A lone histidine, near the start of the chain, marked the site on FAM136A from Flustrina that a nanobody was modelled to occupy. Around it lay a largely helical surface on which valines, leucines and methionines were interspersed with glutamines and a few charged side chains.

The target had the sequence: MDQVHVKVQEAVDKHMDELDKACIRKMQVKMFKCSAVCCENHDLSMHQVQECVNRCNAPVMKADQHLQSEMQSFQNRLQRCALDCRDNSQDKLGANPSEKERQQASLALDKCALKCVDTHLAMLPNVFKRIKESINNSV

The starting nanobody had the sequence: QVQLQESGGGLVQAGGSLRLSCAASGSYLGLYPVGWYRQAPGKQREFVAISGGGRIDYAGSVKGRFTISRDNAKNTVYLQMNSLEPEDTAVYYCNVQFLFDEYWGQGTQVTVSA

In silico complex, binder last:
């Protein structure tokens, strides 16, 4: 199961880096430039500068919230698939399963969970494409 | 390998506040359920809060006083602890769950004096 975790993390990291280079980095540059202009305005009070900066940050914060929502949805779908594997494995066991029967159920569970991972990783490009499109449409 | 590091513990008077941090290396925390647990001396480790799978949940004893949150840019999960009581004294652990596996940090001590 440790190899599965690494596989999922490497795939997510790859797509996160691509999204950063395609969209997020450029938004961050605009955010920092906007914030610098706020700080240079000598007519603003301290509270007004913070309000100005908060407005500059809003697009990046919204994109981050959307990214977090999509990643939570992806994780929830993956977890639901794995929990179904566990339920099916347990449904095959009797009231007093032998050590052999428990070991066989564990192996079946692991195999089923690996299929869940492979299926959901194959969808990951589409998940990130949707995130990128949503970010570009709201900017 | 996932490595978790808690920080932000310390000594605080009753009624005070602390914010604990759980930072990860080798993993994007936003993808996984992340939980906080605590263990007082001589007691079993107990659930405090969890964020993940589209849910946030709290133990009854901390509900309304503690808030779990995430900062994806820093790859960090926080536990804001308000209105602290001496009964909150414990080592606090960060936990990451991936499918059927769990990963734990080393813990951070929180001590609440009367």
């Amino acid at each position: 199961m440790d190899q599965v975790h690494v596989k999922v993390q490497e795939a997510v990291d790859k797509h996160m880096d691509e999204l950063d280079k395609a969209c997020i980095r450029k938004m961050q540059v605009k955010m920092f430039k906007c914030s610098a202009v706020c700080c240079e305005n000598h007519d603003l009070s301290m509270h007004q500068v913070q309000e100005c900066v908060n407005r500059c940050n809003a697009p990046v914060m919204k994109a981050d919230q959307h990214l977090q929502s999509e990643m939570q949805s992806f994780q929830n779908r993956l977890q639901r698939c794995a929990l179904d594997c566990r339920d099916n494995s347990q449904d095959k066991l009797g009231a007093n399963p032998s050590e052999k029967e428990r070991q066989q159920a564990s192996l079946a569970l692991d195999k089923c969970a690996l299929k869940c991972v492979d299926t959901h990783l194959a969808m990951l490009p589409n998940v990130f494409k949707r995130i990128k499109e949503s970010i570009n449409n709201s900017v | 390998q996932v490595q978790l590091q808690e920080s932000g513990g310390g000594l605080v008077q009753a009624g005070g506040s602390l914010r604990l941090s759980c930072a990860a290396s080798g993993s994007y925390l936003g993808l996984y359920p992340v939980g906080w647990y605590r263990q007082a001396p001589g007691k079993q480790r107990e659930f405090v809060a969890i964020s993940g799978g589209g849910r946030i949940d709290y133990a009854g004893s901390v509900k309304g006083r503690f808030t779990i949150s995430r900062d994806n840019a820093k790859n960090t999960v926080y536990l804001q602890m308000n209105s602290l009581e001496p009964e909150d004294t414990a080592v606090y652990y960060c936990n990451v769950q991936f499918l059927f596996d769990e990963y734990w940090g080393q813990g951070t001590q929180v001590t609440v004096s009367a």

Residues were numbered sequentially along each chain, without an antibody numbering scheme. Nothing was measured: the structures were predicted, and each effect was inferred by comparing the computed interfaces. In the starting model, the nanobody's CDR1 loop lay against target residues including Gln9, Met16, Met71 and Phe74, while CDR3 reached from Met1 and His5 to Arg86 and Leu109. Each round altered the best design so far, termed the parent, and was judged against it.

The first round combined F98W and F100L in CDR3. Phe98 had rested on the target's Val4, His5 and Val8, and Phe100 on Ala82, Arg86 and Leu109. The variant was predicted to bind more weakly and could not be placed reliably on the target. A bulkier ring at one position or the loss of a ring at the other may have spoiled the fit.

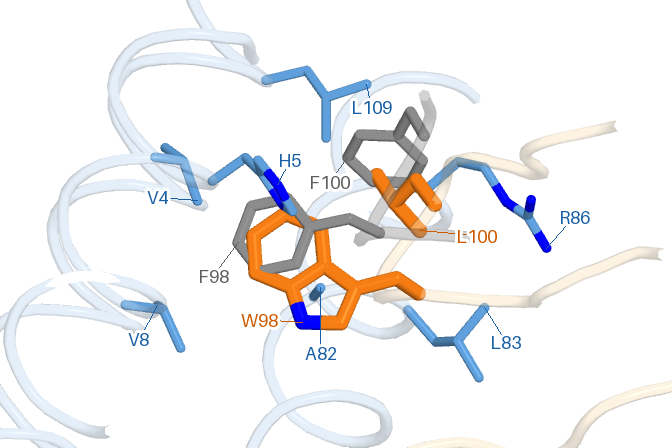
F98W and F100L near the target's Val4, His5, Val8, Ala82, Arg86 and Leu109, with old side chains in gray, new ones in orange and target residues in blue. Dashes in these pictures mark polar contacts in a single prediction; some don't hold up in repeat predictions, and the text doesn't count them.

Round two paired S27R in CDR1, where the serine had hydrogen-bonded to the target's Gln9, with F98N, which replaced the ring lying on Val4, His5 and Val8. Weaker binding was predicted, again without a trustworthy pose. A small polar amide would be a poor partner for two valines, although the long arginine could also have interfered.

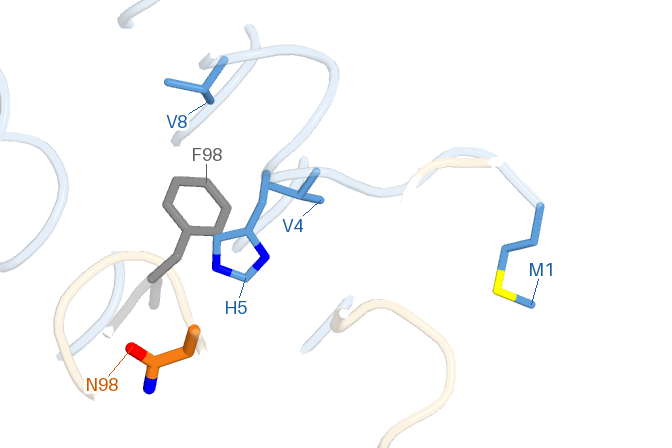
F98N beside the target's Met1, Val4, His5 and Val8.

S27T and G30N followed, both in CDR1. Ser27 had bonded to the target's Gln9, whereas Gly30 had only grazed Met71. The pair was predicted to be damaging, and the binder's position became uncertain. Threonine retains a hydroxyl, so its added branch, or the loss of glycine's backbone freedom, may have disturbed the loop.

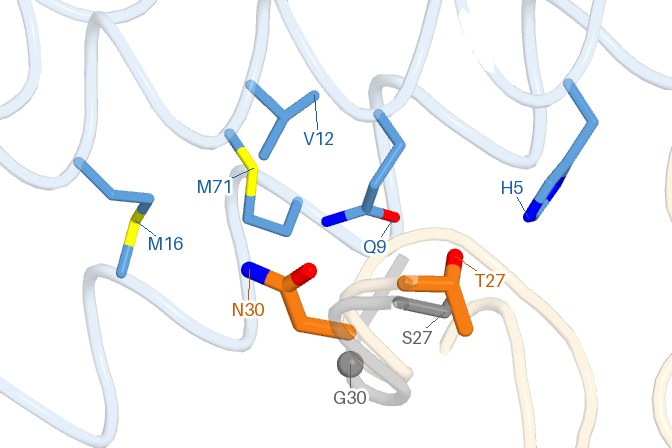
S27T and G30N, with the variant laid onto the earlier pose, near the target's His5, Gln9, Val12, Met16 and Met71.

Round four made the single substitution G53A in CDR2, where the glycine had lightly brushed the target's Gln75 and Asn76. This variant was predicted to bind more tightly and became the parent. The backbone of Ala53 formed a hydrogen bond to Gln72, and the binder's framework residue Arg70 settled against Gln68. Since alanine restricts the backbone, it may have steadied the loop against this polar edge of the site.

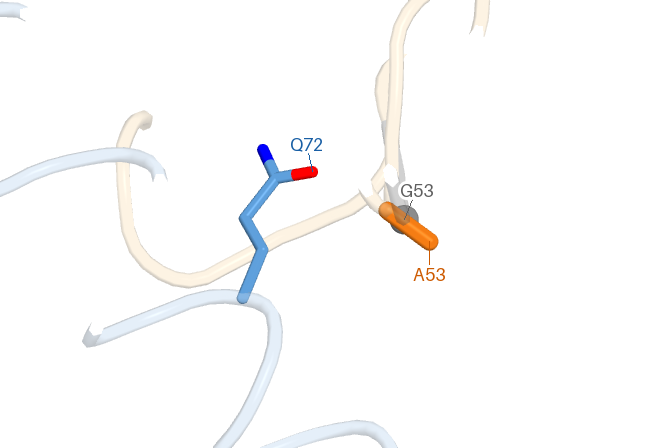
G53A beside the target's Gln72, with the old binder laid onto the new pose.

In round five, Y32L in CDR1 accompanied S51K in CDR2. Tyr32 had lain against the target's His5 and hydrogen-bonded to it, with a backbone bond to Gln72, a residue that Ser51 scarcely reached. Predicted binding was much weaker, and no dependable pose emerged. Leucine offers the histidine neither an aromatic face nor a hydroxyl, a plausible cause that could not be separated from the added lysine.

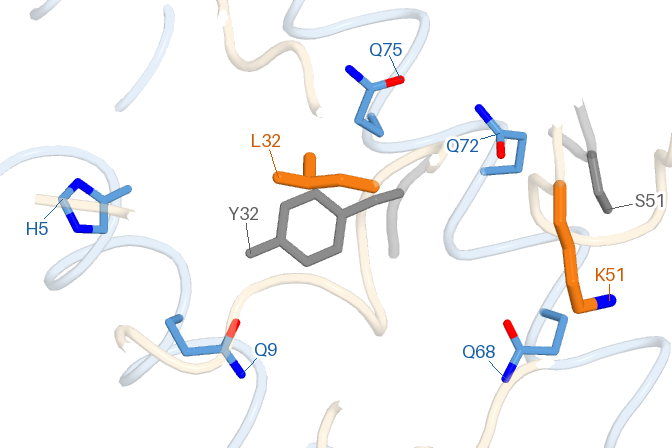
Y32L and S51K among the target's His5, Gln9, Gln68, Gln72 and Gln75.

Round six introduced L31F and S51Q. The CDR1 leucine had packed against the target's Met71 and Phe74, while Ser51 made only glancing contact with Gln72. Together they were predicted to be advantageous, and both were carried forward. Phe31 kept the leucine's partners and added Val12 and Gln75, and the backbone of the binder's Gln1 bonded to Gln9. Gln51 remained peripheral, so the fuller coverage of a hydrophobic patch by the ring seemed the likelier explanation.

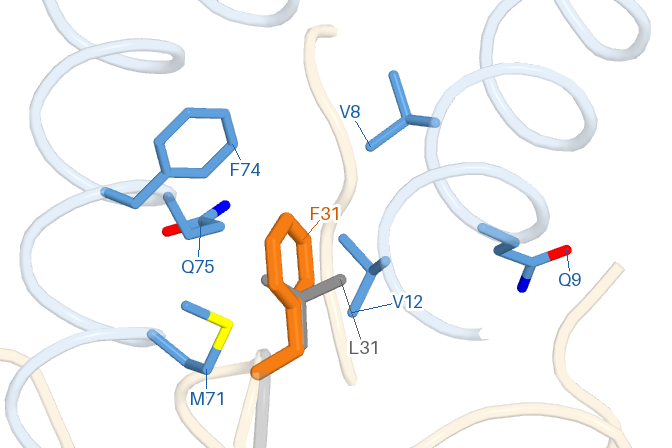
L31F among the target's Val8, Gln9, Val12, Met71, Phe74 and Gln75.

Y32T and F100H came next. The side chain of Tyr32 had bonded to the target's His5 and Gln9, and Phe100 had covered Ala82, Arg86 and Leu109. The result was predicted to bind far more weakly. The nanobody adopted a different pose, in which Thr32 bonded to Gln79 and His100 had no lasting partner. Shortening one aromatic residue and making another more polar probably loosened two separate anchors.

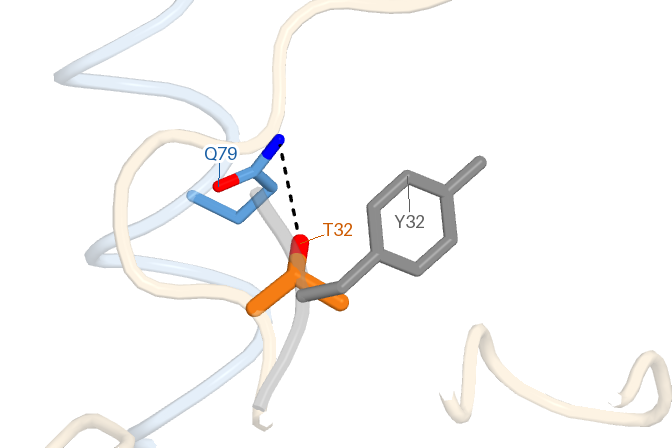
Y32T beside the target's Gln79, with the old binder laid onto the new pose.

Round eight joined G26L, at a CDR1 glycine that skimmed the target's Gln9, with F100Y, at the ring on Ala82, Arg86 and Leu109. Much tighter binding was predicted, and this design became the parent. Tyr100 retained those contacts and extended to Met1 and Ala113, whereas Leu26 only brushed His5 and Gln9. CDR1 also adjusted: Ser27 bonded to the target's Asp13, Tyr28 bonded to the backbone of Gln68, and Pro33 met Gln75. The binder's Gln1 and Tyr32 lost their bonds to Gln9, and Arg70 left Gln68. Tyrosine plausibly suited a hydrophobic patch with charged neighbours, but the leucine may have helped by reshaping CDR1, so neither could be credited alone.

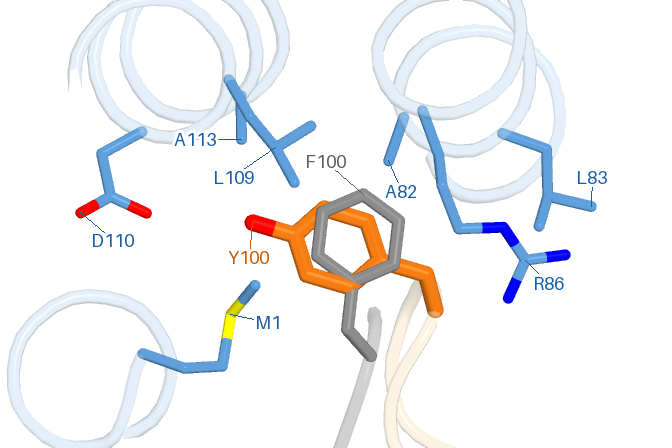
F100Y among the target's Met1, Ala82, Leu83, Arg86, Leu109, Asp110 and Ala113.

Round nine made two conservative substitutions, Y32F and D101E. Tyr32 had packed against and bonded to the target's His5, and Asp101 in CDR3 had rested on Met1. The pair was predicted to be severely damaging. Phe32 left His5 and only grazed Val8 and Gln75, Glu101 barely reached Met1, and Tyr28 lost its hold on Met16, Leu67 and Gln68. New contacts from Leu99 to the target's Val117 and from Tyr100 to Asp110 did not compensate. The tyrosine hydroxyl may have helped to position CDR1 as a whole, although the longer acid could have contributed to the loss.

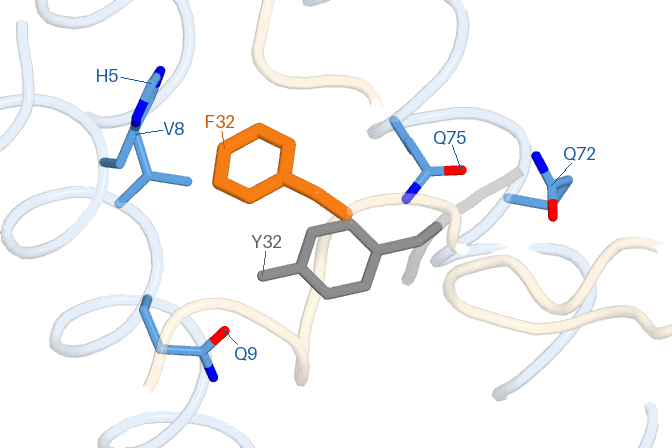
Y32F near the target's His5, Val8, Gln9, Gln72 and Gln75.

In round ten, F98I replaced the ring on the target's Met1, Val4, His5 and Val8, and Y100F removed the hydroxyl from the residue spanning Met1, Ala82, Arg86, Leu109 and Ala113. This variant was predicted to bind much more weakly and found no reliable placement. Earlier parents had held a pose with Phe100, which cast suspicion on Ile98 and suggested that hydrophobicity without a flat ring was insufficient there.

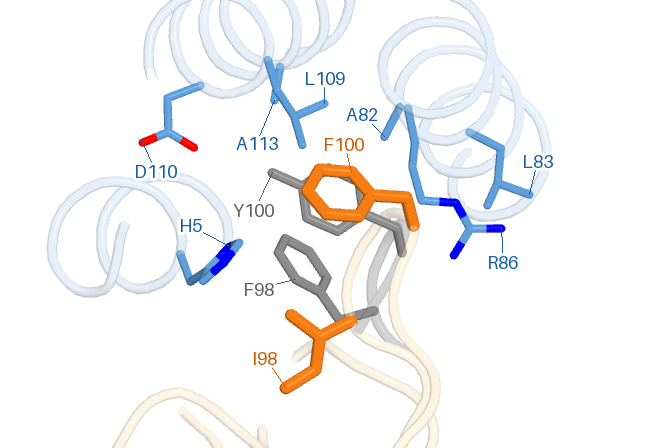
F98I and Y100F near the target's His5, Ala82, Arg86, Leu109, Asp110 and Ala113.

Round eleven applied F31L alone, restoring the original residue where phenylalanine had touched the target's Val8, Val12, Met71, Phe74 and Gln75. The reversion was predicted to weaken binding. Leu31 reached neither valine. Ser27 exchanged its bond to Asp13 for a backbone bond to Gln9, Tyr28 lost its bond to Gln68, and Ala53 came away from Asn76. This isolated the benefit of Phe31, probably because its ring bridged the valines of one target helix and Met71 and Phe74 of another.

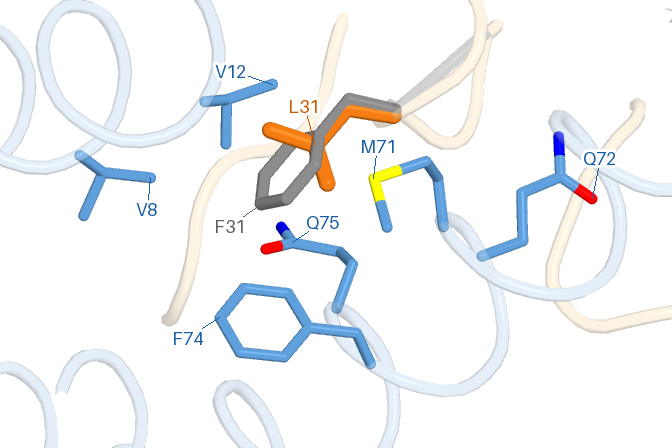
F31L among the target's Val8, Val12, Met71, Gln72, Phe74 and Gln75.

F98R and Y103Q formed round twelve. Both CDR3 residues had engaged the target's His5, Phe98 while also covering Met1, Val4 and Val8, and Tyr103 through packing and a hydrogen bond. A large loss of binding was predicted. The pose changed, leaving Arg98 against Gln75 and Gln103 without a stable contact. Removing both rings from the histidine, while offering a charge to a hydrophobic patch, probably displaced the loop.

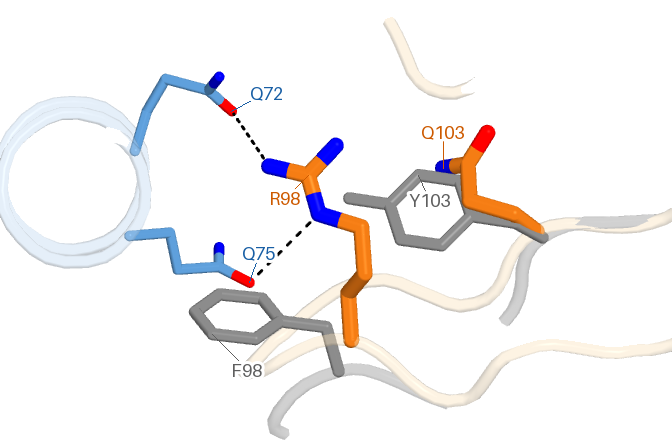
F98R and Y103Q with the target's Gln72 and Gln75, the old binder laid onto the new pose.

Round thirteen combined F98H with D101Q, altering the ring on the target's Met1, Val4, His5 and Val8 and the aspartate beside Met1. These substitutions were predicted to be strongly damaging, and the model gave no credible pose. Histidine, though aromatic, may have been too small and polar for the valines, but the lost charge at position 101 was not tested separately.

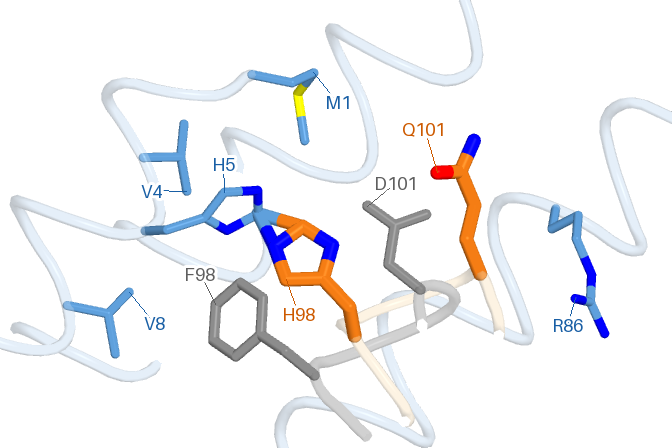
F98H and D101Q near the target's Met1, Val4, His5, Val8 and Arg86.

Round fourteen made Y28I and F31Y in CDR1. Tyr28 had lain on the target's Met16, Leu67 and Met71 and bonded to the backbone of Gln68, while Phe31 filled the neighbouring patch around Val8, Val12 and Phe74. The variant was predicted to bind far more weakly. Ile28 had no persistent contact, Tyr31 kept only Met71 and Gln75, and Tyr32 and Pro33 lost their partners. The binder's Val2 and Leu26 moved onto His5, and Leu26 onto Gln9 as well. Isoleucine was probably too short, and a hydroxyl may have been unwelcome in the hydrophobic patch at position 31.

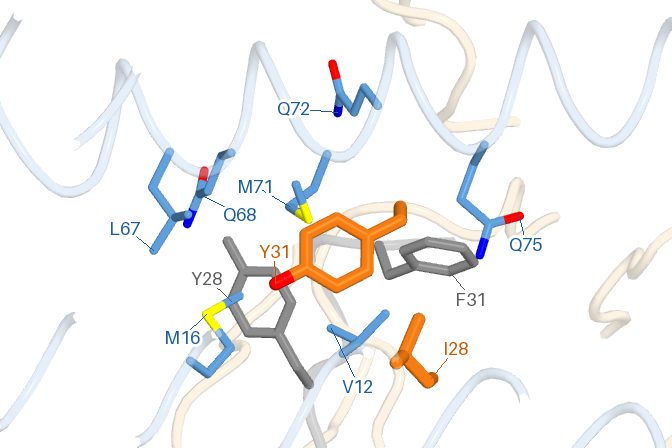
Y28I and F31Y among the target's Val12, Met16, Leu67, Gln68, Met71, Gln72 and Gln75.

In round fifteen, Y28R and Y32L replaced the tyrosine on the target's Met16, Leu67 and Met71 and the tyrosine on His5. Binding was predicted to be greatly weakened. Arg28 formed a salt bridge with Asp13 and a backbone bond to Gln9, while Leu32 only skimmed His5, Gln9 and Gln75. Ser27 lost Asp13, Gly30 lost Gln72 and Phe98 lost Met1, although Leu99 gained Val117 and Tyr100 bonded to Asp110. An exposed salt bridge was apparently a poor exchange for the packing of two aromatic rings.

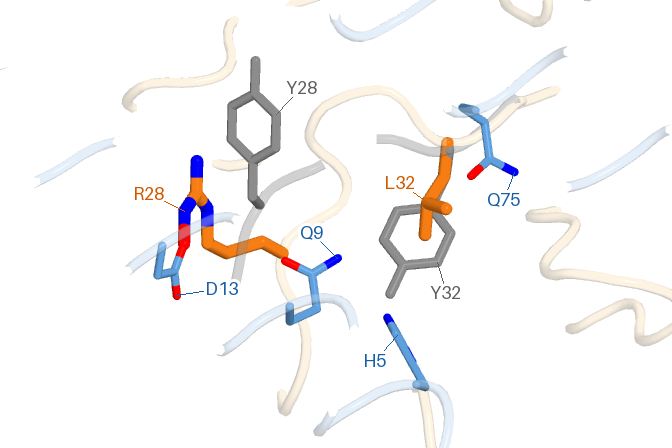
Y28R and Y32L near the target's His5, Gln9, Asp13 and Gln75, with the old binder laid onto the new pose.

Round sixteen introduced Q97T in CDR3, where the glutamine had hydrogen-bonded to the target's Gln79. The substitution was predicted to be tolerated, with no clear gain, and the parent was kept. The shorter threonine hardly reached Gln79, suggesting that this bond contributed little, perhaps because water could satisfy the same groups.

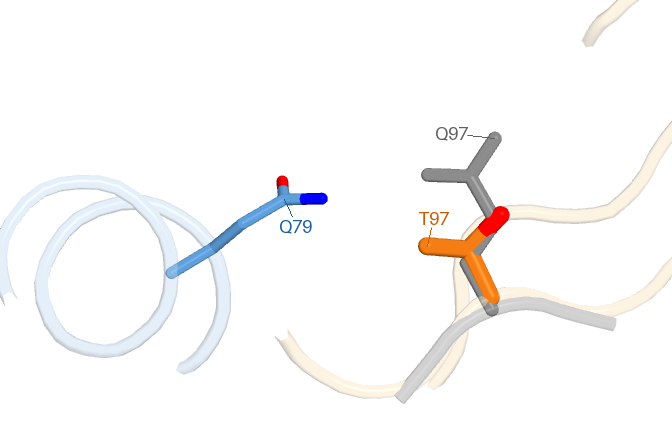
Q97T beside the target's Gln79.

Round seventeen made R55G, at a CDR2 arginine with no consistent target contact. Predicted binding was essentially unchanged, and the parent again stood. Gly55 likewise stayed clear of the target, although Ala53 came to rest on Gln72. The position probably lay outside the working interface.

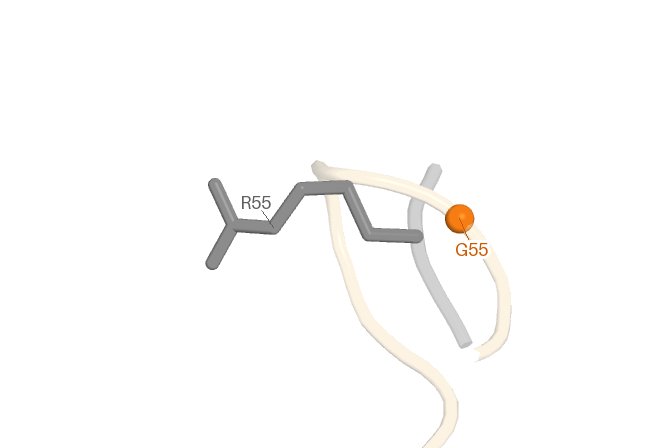
R55G, with no target residue close enough to be drawn.

The best design overall was that of round eight, which carried G26L, L31F, S51Q, G53A and F100Y. It was predicted to bind much more tightly than the starting nanobody, with a confidently modelled interface.

Its sequence was: QVQLQESGGGLVQAGGSLRLSCAASLSYLGFYPVGWYRQAPGKQREFVAIQGAGRIDYAGSVKGRFTISRDNAKNTVYLQMNSLEPEDTAVYYCNVQFLYDEYWGQGTQVTVSA

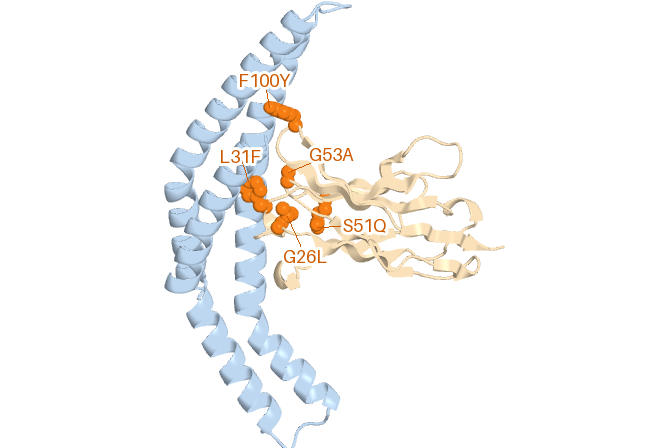
The whole final complex, with the target in pale blue, the binder in pale orange and the side chains that differ from the start as orange spheres.

Taken together, the predictions favored aromatic side chains from CDR1 and CDR3 spread over the target's hydrophobic patches. In CDR1, they favored Tyr28 on the target's Met16, Leu67 and Met71, Phe31 between Val8, Val12, Met71 and Phe74, and Tyr32 with its ring and hydroxyl at His5. In CDR3, they favored Phe98 on Met1, Val4, His5 and Val8, Tyr100 on Ala82, Arg86, Leu109 and Ala113, and Tyr103 at His5. The binder's Ser27 supplied a bond to Asp13, Leu99 packed on Met1, Leu78 and Ala82 without being varied, and alanine was preferred to glycine at position 53, while positions 55 and 97 accepted smaller residues.

The predictions disfavored replacing these rings with aliphatic, polar or charged side chains, and even close aromatic relatives fared poorly at positions 31, 32 and 98. Every variant that altered Tyr32 or Phe98 was predicted to bind more weakly, though each carried a second substitution. Only the preferences for Phe31 and Ala53 were isolated by single substitutions, so the others remained inferences from paired changes.